# Designing a nanobody against glutathione S-transferase U3

The target is glutathione S-transferase U3 from Arabidopsis thaliana: MAEKEEGVKLIGSWASPFSRRVEMALKLKGVPYDYLDEDYLVVKSPLLLQLNPVYKKVPVLVHNGKILPESQLILEYIDQTWTNNPILPQSPYDKAMARFWAKFVDEQVTMIGLRSLVKSEKRIDVAIEEVQELIMLLENQITGKKLFGGETIGFLDMVVGSMIPFCLARAWEGMGIDMIPEEKFPELNRWIKNLKEIEIVRECIPDREKHIEHMMKIVGRIKAV

The starting binder is a nanobody of 123 residues: DVQLVESGGGLVQPGGSLRLSCAASGRTFSIKPSGWFRQAPGKEREFIGAISLKRGGRYYALSEYGRFTISRDNSKNTLYLQMNSLRPEDTAVYYCAASDSGSNGPYLGPGYWGQGTLVTVSS

Predicted complex (target, then binder):
Amino acid sequence: MAEKEEGVKLIGSWASPFSRRVEMALKLKGVPYDYLDEDYLVVKSPLLLQLNPVYKKVPVLVHNGKILPESQLILEYIDQTWTNNPILPQSPYDKAMARFWAKFVDEQVTMIGLRSLVKSEKRIDVAIEEVQELIMLLENQITGKKLFGGETIGFLDMVVGSMIPFCLARAWEGMGIDMIPEEKFPELNRWIKNLKEIEIVRECIPDREKHIEHMMKIVGRIKAV
Amino acid sequence: DVQLVESGGGLVQPGGSLRLSCAASGRTFSIKPSGWFRQAPGKEREFIGAISLKRGGRYYALSEYGRFTISRDNSKNTLYLQMNSLRPEDTAVYYCAASDSGSNGPYLGPGYWGQGTLVTVSS
Repeated sequence: MAEKEEGVKLIGSWASPFSRRVEMALKLKGVPYDYLDEDYLVVKSPLLLQLNPVYKKVPVLVHNGKILPESQLILEYIDQTWTNNPILPQSPYDKAMARFWAKFVDEQVTMIGLRSLVKSEKRIDVAIEEVQELIMLLENQITGKKLFGGETIGFLDMVVGSMIPFCLARAWEGMGIDMIPEEKFPELNRWIKNLKEIEIVRECIPDREKHIEHMMKIVGRIKAV
Repeated sequence: DVQLVESGGGLVQPGGSLRLSCAASGRTFSIKPSGWFRQAPGKEREFIGAISLKRGGRYYALSEYGRFTISRDNSKNTLYLQMNSLRPEDTAVYYCAASDSGSNGPYLGPGYWGQGTLVTVSS
């Protein structure tokens, strides 16, 4: 208990969905922390390279001198270290499936929904449909639920929420694309409204206009490579 | 109508310390995200640190972590910036800011700025 309340530092980036989800978890647990902002549009800091030499990426959590990279692993560490307001579901099956969908979002939806979309030489309607096929799998998973976590915010809400409505959708909007229209994704749109009613979510999502501007810089970098 | 007034700037030798204060109208710092920025001559305004409305985070630009500490006194409606181990590169006008948005830290879109207080670090 005493060790859990010593210095907690989160090295992150304000615009990064991976950092946003970790901050949501810390706030949900009521954990005091220092947040150290890395400007990932410039050269990576010596401190970041020292703390995460393997992937050289944010977020990195430092807790009592213990260094943890990788946002989904950090979320699980936080949930195991502070047991109030559980983030992962209790049953072994539900826990495994939450991890499965979180991996799908961070690996497949991000690659197809941003990098592949931006570099696609296909007709725009075909490229959009390919992304929407992946998003439909998540529409099916949220159907009949208030949140992915049930009645309270959970692991998959933090992973999907930070990545899709509060990151990728801002890039899509900057590109002039309505990727998640209400008529095609009514359950995801209802879920997004439910997320926005949660105070810790509102506290952690970036300013919309600045984030769209930032995401258009990211899109430009993808195009230039 | 939000009013922010910085004070505590001045001339200091390298290695020295200063504490900046920002007095605000009403209950600004208990209801608005707020923080400190600075602008050196010929440079863009840069983020130093911010503090959240509720328990949770103190936010710092990574480059300044360890030397600068942000704090708040809600009873006096005052925001503070403690600056230690000052260097000539810290010479700038320091601004207090508050925002109508719910965002914290560098993603804060400040709606209100003070007039600034000059800090000069010179031997």

The site combines a target strand, Tyr33 to Glu38, with nearby Trp14 and charged helices bearing Glu23, Lys27, Glu199 and Glu203. Binder Gly56, Arg58, Tyr60 and Leu62, running from the CDR2 loop into the framework, pair with the strand through backbone hydrogen bonds. In CDR3, binder Pro106 and Tyr107 rest against target Trp14.

Residues are numbered sequentially along each chain, not by an antibody scheme. All structures and all effects on binding are computational estimates, not measurements. Each trial edits the current lead, the best design so far, and is compared with it.

## 1. Lys32His and Gly56Pro

In the modelled complex, the variant with Lys32His and Gly56Pro binds about as favorably as the starting design. Binder position 32, in CDR1, has no steady target contact with either side chain. In CDR2, Pro56 gives up glycine's backbone hydrogen bond with target Tyr33 and rests against target Pro32, while binder Arg55 gains a salt bridge to target Glu203. Gains and losses may cancel, and neither edit is kept.

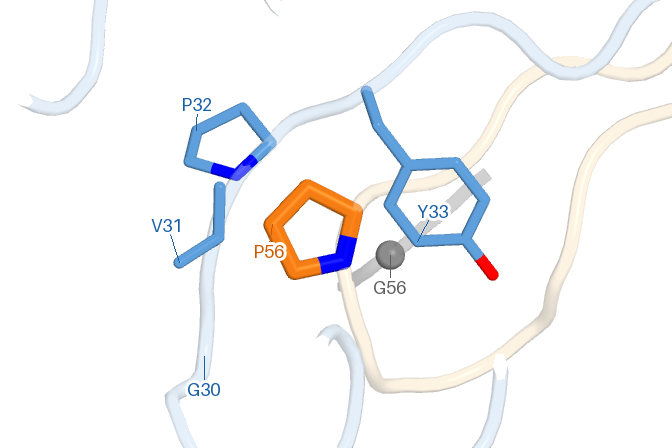
Gly56Pro near target Pro32 and Tyr33, with the old side chain in gray, the new one in orange and target residues in blue. Throughout, dashed lines are the polar contacts of just the one model drawn; the description keeps to bonds found in a majority of the models.

## 2. Arg55Lys and Tyr107Glu

Arg55Lys with Tyr107Glu gives a worse predicted binder. Binder position 55 trades a hydrogen bond to the backbone of target Gly30 for contact with Pro32. In CDR3, Glu107 still touches target Trp14 and adds a salt bridge to Lys210. That charge pair may be a poor exchange for an aromatic ring, but the two edits cannot be judged separately here. Both are dropped.

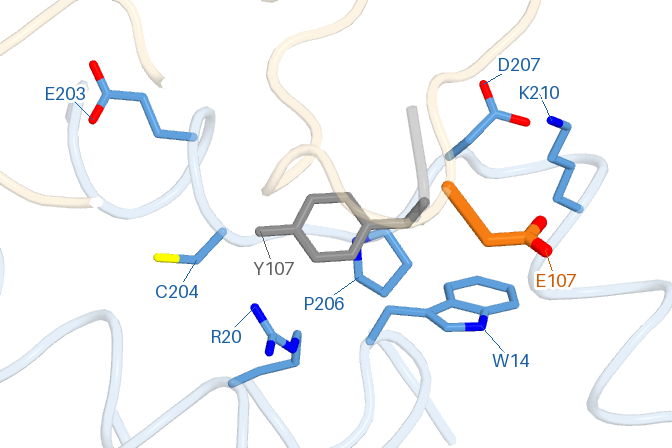
Tyr107Glu among target Trp14, Arg20, Pro206 and Lys210.

## 3. Tyr107Pro

When Tyr107Pro is introduced, the complex is predicted to be weaker. Proline keeps the contact with target Trp14 and also reaches Lys210, so the contacts alone do not explain the loss. Plausibly, its small ring cannot replace tyrosine's broad aromatic face and hydroxyl. Tyr107 stays.

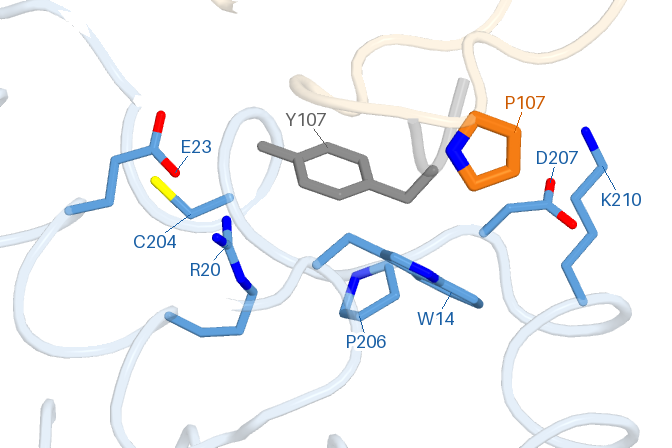
Tyr107Pro with target Trp14, Arg20, Glu23 and Lys210.

## 4. Asn104His

For Asn104His, the prediction is binding essentially unchanged from the current lead. Binder Asn104, in CDR3, only grazes target Lys27 and Glu203, whereas the larger histidine settles against Glu203. This added contact appears to be worth little, and the edit is not kept.

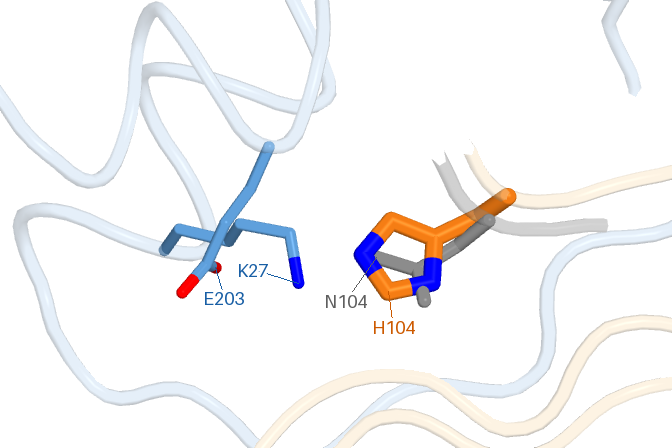
Asn104His beside target Lys27 and Glu203.

## 5. Gly56Gln

The Gly56Gln variant is computed to bind about as favorably as the current lead. Glutamine preserves the backbone hydrogen bond with target Tyr33 and extends a side chain to Lys27. Elsewhere, CDR3 gains backbone hydrogen bonds to target Arg202 and Glu203, but binder Tyr60 loses its packing against target Leu36. There seems to be room for a side chain here, without net benefit, so glycine remains.

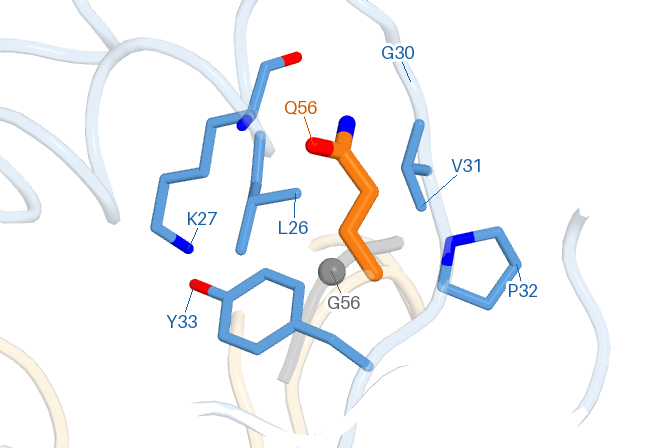
Gly56Gln near target Lys27, Pro32 and Tyr33.

## 6. Gly57Val

Gly57Val yields a better predicted binder. Binder Gly57 lies in the CDR2 stretch that pairs with the target strand, yet hardly reaches target Lys27 or Tyr33. Valine packs against Tyr33, and binder Leu62 gains contact with target Glu38.

Two effects may contribute: valine offers a nonpolar surface to the tyrosine, and its branched side chain favors the extended backbone that strand pairing needs. Gly57Val is carried forward.

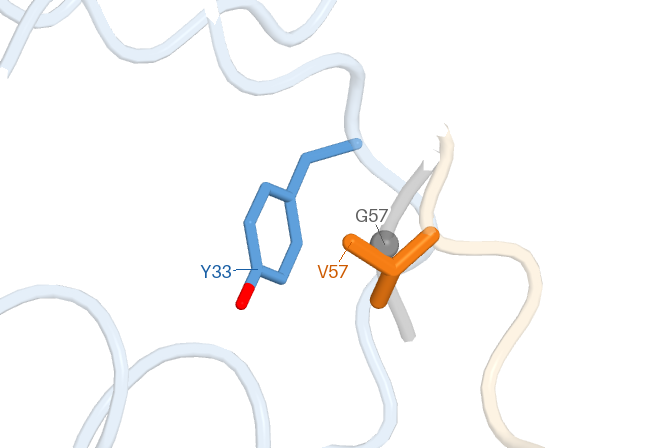
Gly57Val next to target Tyr33.

## 7. Gly111Asp

With Gly111Asp introduced, the modelled complex is tighter. Neither glycine nor aspartate at this CDR3 position holds a steady contact with the target, so the contacts offer no explanation. An indirect effect on loop shape is possible. The current lead now carries Val57 and Asp111.

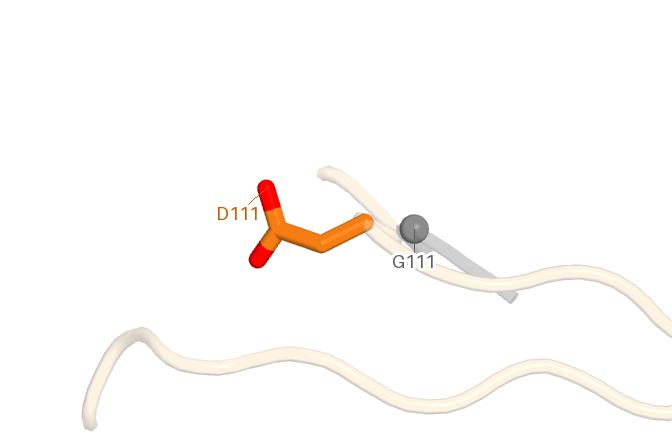
Gly111Asp, with no target residue close enough to be drawn.

## 8. Arg55Phe

For Arg55Phe, predicted binding is about level with the current lead. In that lead, binder Arg55 now lies against target Lys27 and Glu203 and forms salt bridges with Glu199 and Glu203. Phenylalanine cannot form those bridges, but it covers the same residues and Ile200 as well. This suggests that nonpolar packing can stand in for charge pairing on this helical patch. The edit is not kept.

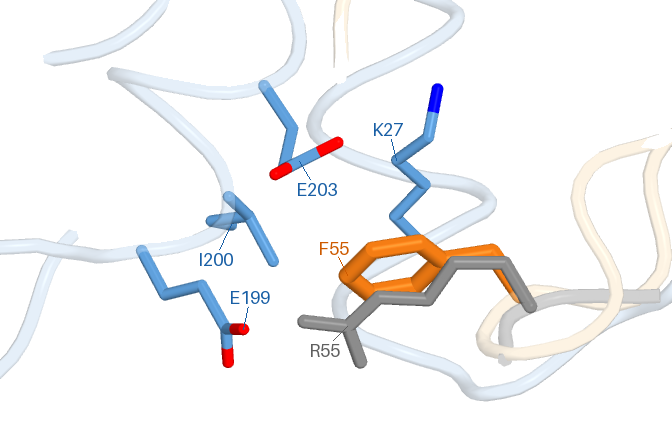
Arg55Phe with target Lys27, Glu199, Ile200 and Glu203.

## 9. Arg55Asn

In the modelled complex, the Arg55Asn variant binds less favorably than the current lead. The short, neutral asparagine loses arginine's salt bridges and only brushes target Lys27. Binder Gly56 and Arg58 also lose their backbone hydrogen bonds with target Tyr33. Set beside the phenylalanine result, this suggests that the cost comes from uncovering the patch and loosening the strand pairing, more than from removing charge. The edit is discarded.

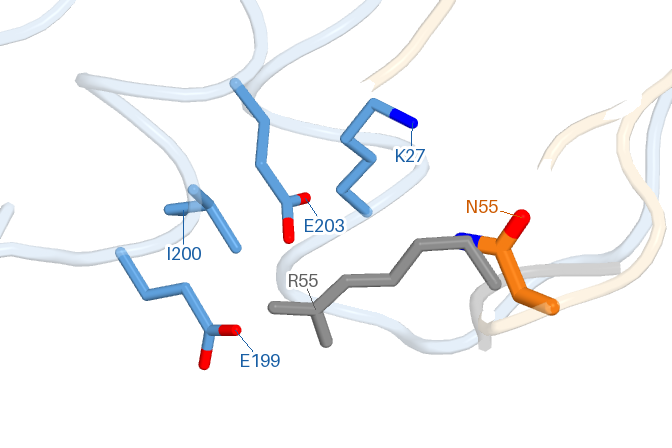
Arg55Asn with target Lys27, Glu199, Ile200 and Glu203.

## 10. Gly56Pro

Gly56Pro alone brings no appreciable change in predicted binding. Binder Pro56 touches target Pro32 and this time retains the backbone hydrogen bond with Tyr33, which proline can accept through its carbonyl. Binder Tyr65 gains contact with target Asp34 as binder Arg58 stops packing there. This version of the loop appears to accommodate the rigid ring, but the edit is not kept.

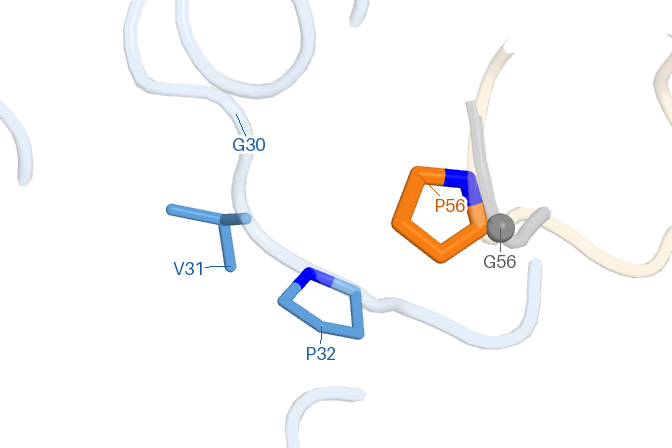
Gly56Pro beside target Gly30, Val31 and Pro32.

## 11. Lys54Tyr and Arg55Glu

When Lys54Tyr and Arg55Glu are introduced together, the complex is predicted to be slightly tighter. In CDR2, Tyr54 replaces lysine's salt bridge to target Glu199 with packing against Lys27, Ile200 and Glu203. Binder Glu55 leaves the patch that arginine occupied and only skims target Pro32. Binder Arg58 also loses its salt bridge to target Asp34.

The job of covering the helical patch thus passes from position 55 to position 54. An aromatic ring plausibly suits the isoleucine and the aliphatic stems of its charged neighbors, though the small gain belongs to the pair of edits. Both are carried forward.

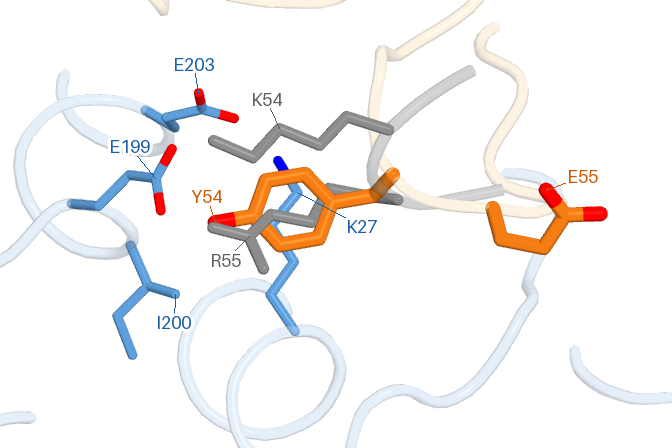
Lys54Tyr and Arg55Glu near target Lys27, Glu199, Ile200 and Glu203.

## 12. Tyr54Glu

Tyr54Glu makes for a worse predicted binder. Glutamate forms a salt bridge with target Lys27, but it gives up the ring's packing and places a negative charge close to target Glu203. Lost coverage and repulsion probably outweigh the new bridge, since a charge has to suit all its neighbors. Tyr54 stays.

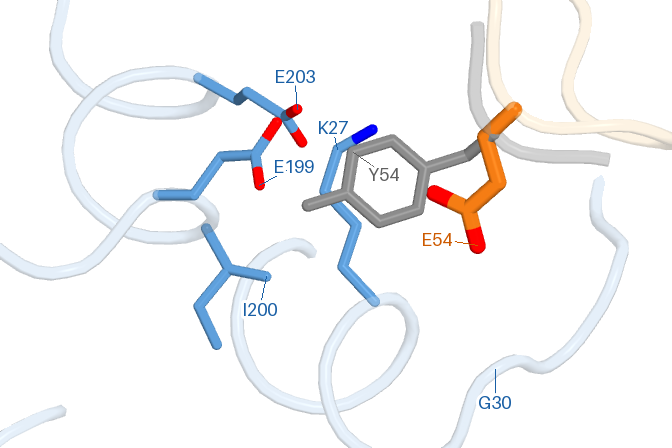
Tyr54Glu among target Lys27, Ile200 and Glu203.

## 13. Gly105Arg

For Gly105Arg, the prediction is weaker binding than the current lead. Binder Gly105, in CDR3, has no lasting target contact, while arginine packs against target Asp207 and forms a salt bridge with it. However, binder Leu62 loses its backbone hydrogen bond with target Asp37 and its contact with Glu38. The new interaction may shift the binder at the expense of strand pairing. The edit is dropped.

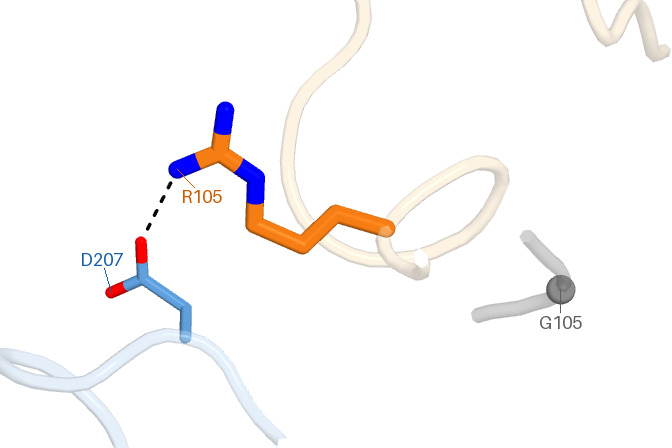
Gly105Arg near target Asp207, with the old binder laid onto the new pose.

## 14. Glu55Phe and Gly56Pro

The variant with Glu55Phe and Gly56Pro is computed to bind far less favorably than the current lead. Where Glu55 was barely in contact, binder Phe55 covers target Lys27, Glu199, Ile200 and Glu203. Binder Tyr54 loses its former packing and touches target Glu199 instead. Binder Pro56 meets target Pro32 and keeps the backbone bond with Tyr33. The two aromatic rings may compete for one patch, but this trial cannot separate that from an effect of proline. Neither edit is kept.

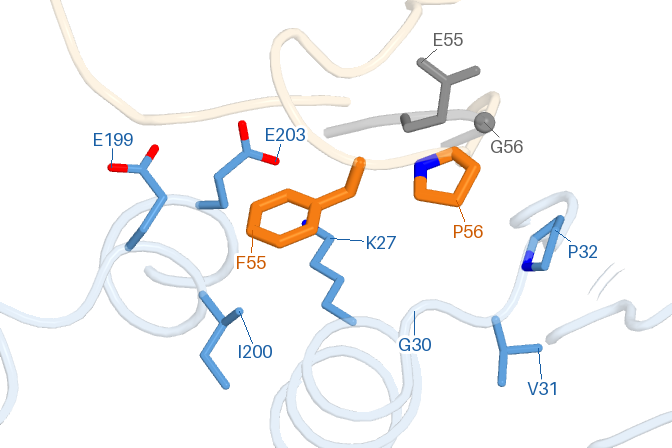
Glu55Phe and Gly56Pro near target Lys27, Pro32, Ile200 and Glu203, with the old binder laid onto the new pose.

## 15. Gly56Pro

Gly56Pro by itself gives a far worse predicted binder. As in trial 10, proline touches target Pro32 and preserves the backbone bond with Tyr33. Now, though, binder Tyr54 stops packing against target Lys27 and Ile200 and forms hydrogen bonds with Glu199 and Glu203. Binder Tyr59 also loses its packing against target Glu23.

Glycine's flexibility may be needed to seat Tyr54, which was absent when proline was tolerated. An edit that is neutral in one sequence can be costly once its neighbors change. Gly56 stays.

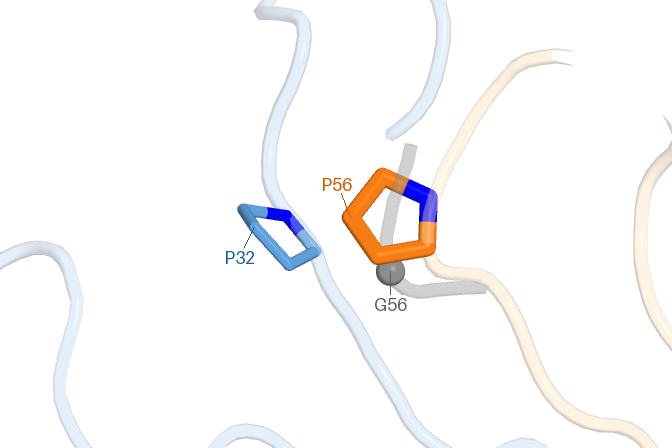
Gly56Pro next to target Pro32.

## 16. Val57Leu and Tyr107Glu

When Val57Leu and Tyr107Glu are introduced, the complex is predicted to be far weaker. In the current lead, binder Val57 rests on target Tyr33, while binder Tyr107 nestles among target Trp14, Arg20, Cys204 and Pro206 and forms hydrogen bonds with Arg20 and Glu23. The variant cannot be placed reliably on the target, so its contacts are unknown. Losing the tyrosine is a plausible cause, but leucine may contribute too. Both edits are discarded.

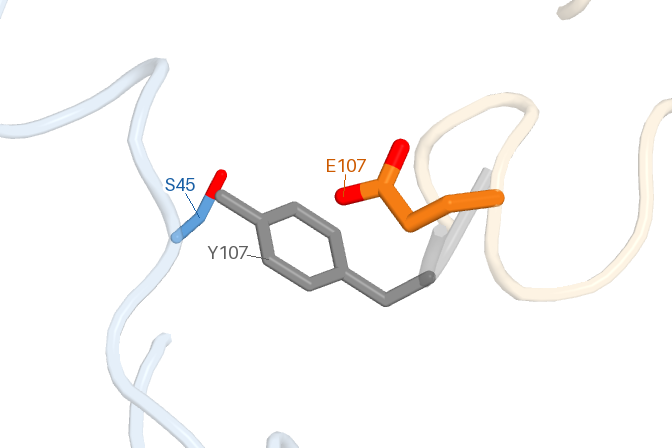
Tyr107Glu with target Ser45 drawn and the old binder laid onto the new pose.

## 17. Val57Leu and Tyr107Lys

For Val57Leu with Tyr107Lys, predicted binding falls far below the current lead. Again the binder's position is too uncertain to say what replaces the contacts of Val57 and Tyr107. Similar results with opposite charges would fit a need for tyrosine's ring and hydroxyl, but both variants share Val57Leu, which is never tested alone. Neither edit is kept.

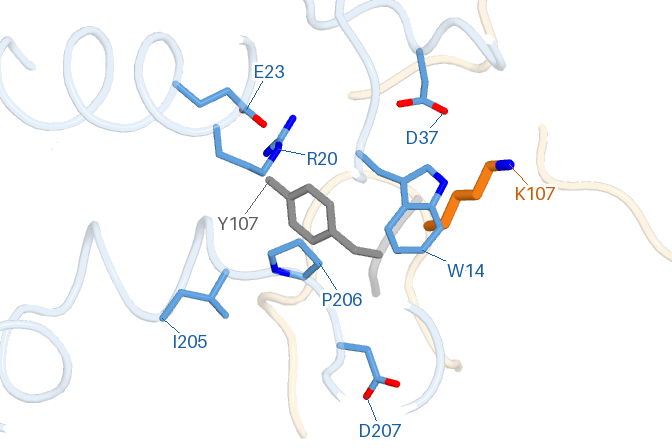
Tyr107Lys with target Trp14, Arg20, Glu23 and Pro206.

## The final design and what the target wants

The best design overall comes from trial 11 and carries Lys54Tyr, Arg55Glu, Gly57Val and Gly111Asp. It is predicted to bind far better than the starting design, and its interface is modelled with confidence.

Its sequence is: DVQLVESGGGLVQPGGSLRLSCAASGRTFSIKPSGWFRQAPGKEREFIGAISLYEGVRYYALSEYGRFTISRDNSKNTLYLQMNSLRPEDTAVYYCAASDSGSNGPYLGPDYWGQGTLVTVSS

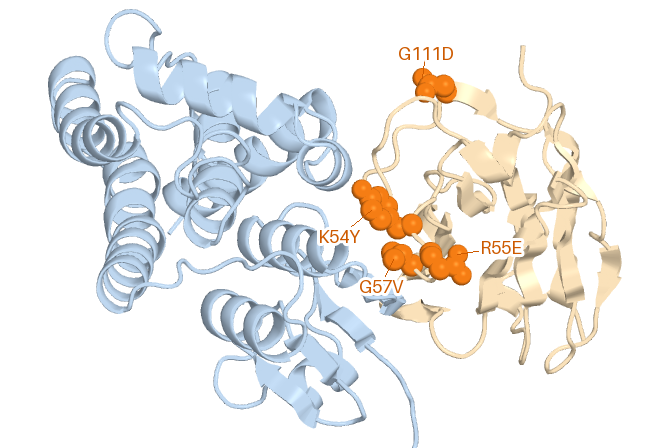
The whole final complex, with the target in pale blue, the binder in pale orange and side chains that differ from the start as orange spheres.

The predictions favor a binder whose backbone, at positions 56, 58, 60 and 62, pairs with target Tyr33, Tyr35 and Asp37. Nonpolar and aromatic side chains line this pairing. Binder Val57 does better than glycine against target Tyr33. Binder Tyr59 engages target Glu23, Lys27 and Tyr35, and binder Tyr60, Leu62 and Tyr65 gather around target Leu36, although these four binder residues are never varied.

On the helical patch around target Lys27, Ile200 and Glu203, the predictions favor one large side chain: arginine or phenylalanine at binder position 55 or, slightly better, Tyr54 accompanied by Glu55 and a flexible Gly56. In CDR3, they favor tyrosine at 107, beside target Trp14 and Arg20, and aspartate at 111, which helps without steady contact.

They argue against leaving the helical patch uncovered, putting glutamate at binder position 54, combining Pro56 with Tyr54 and Glu55, or replacing Tyr107 with proline or, less certainly, a charged residue. They also caution against trusting a new salt bridge: variants that form one from binder position 54, 105 or 107 through an introduced glutamate or arginine are all predicted to bind more weakly.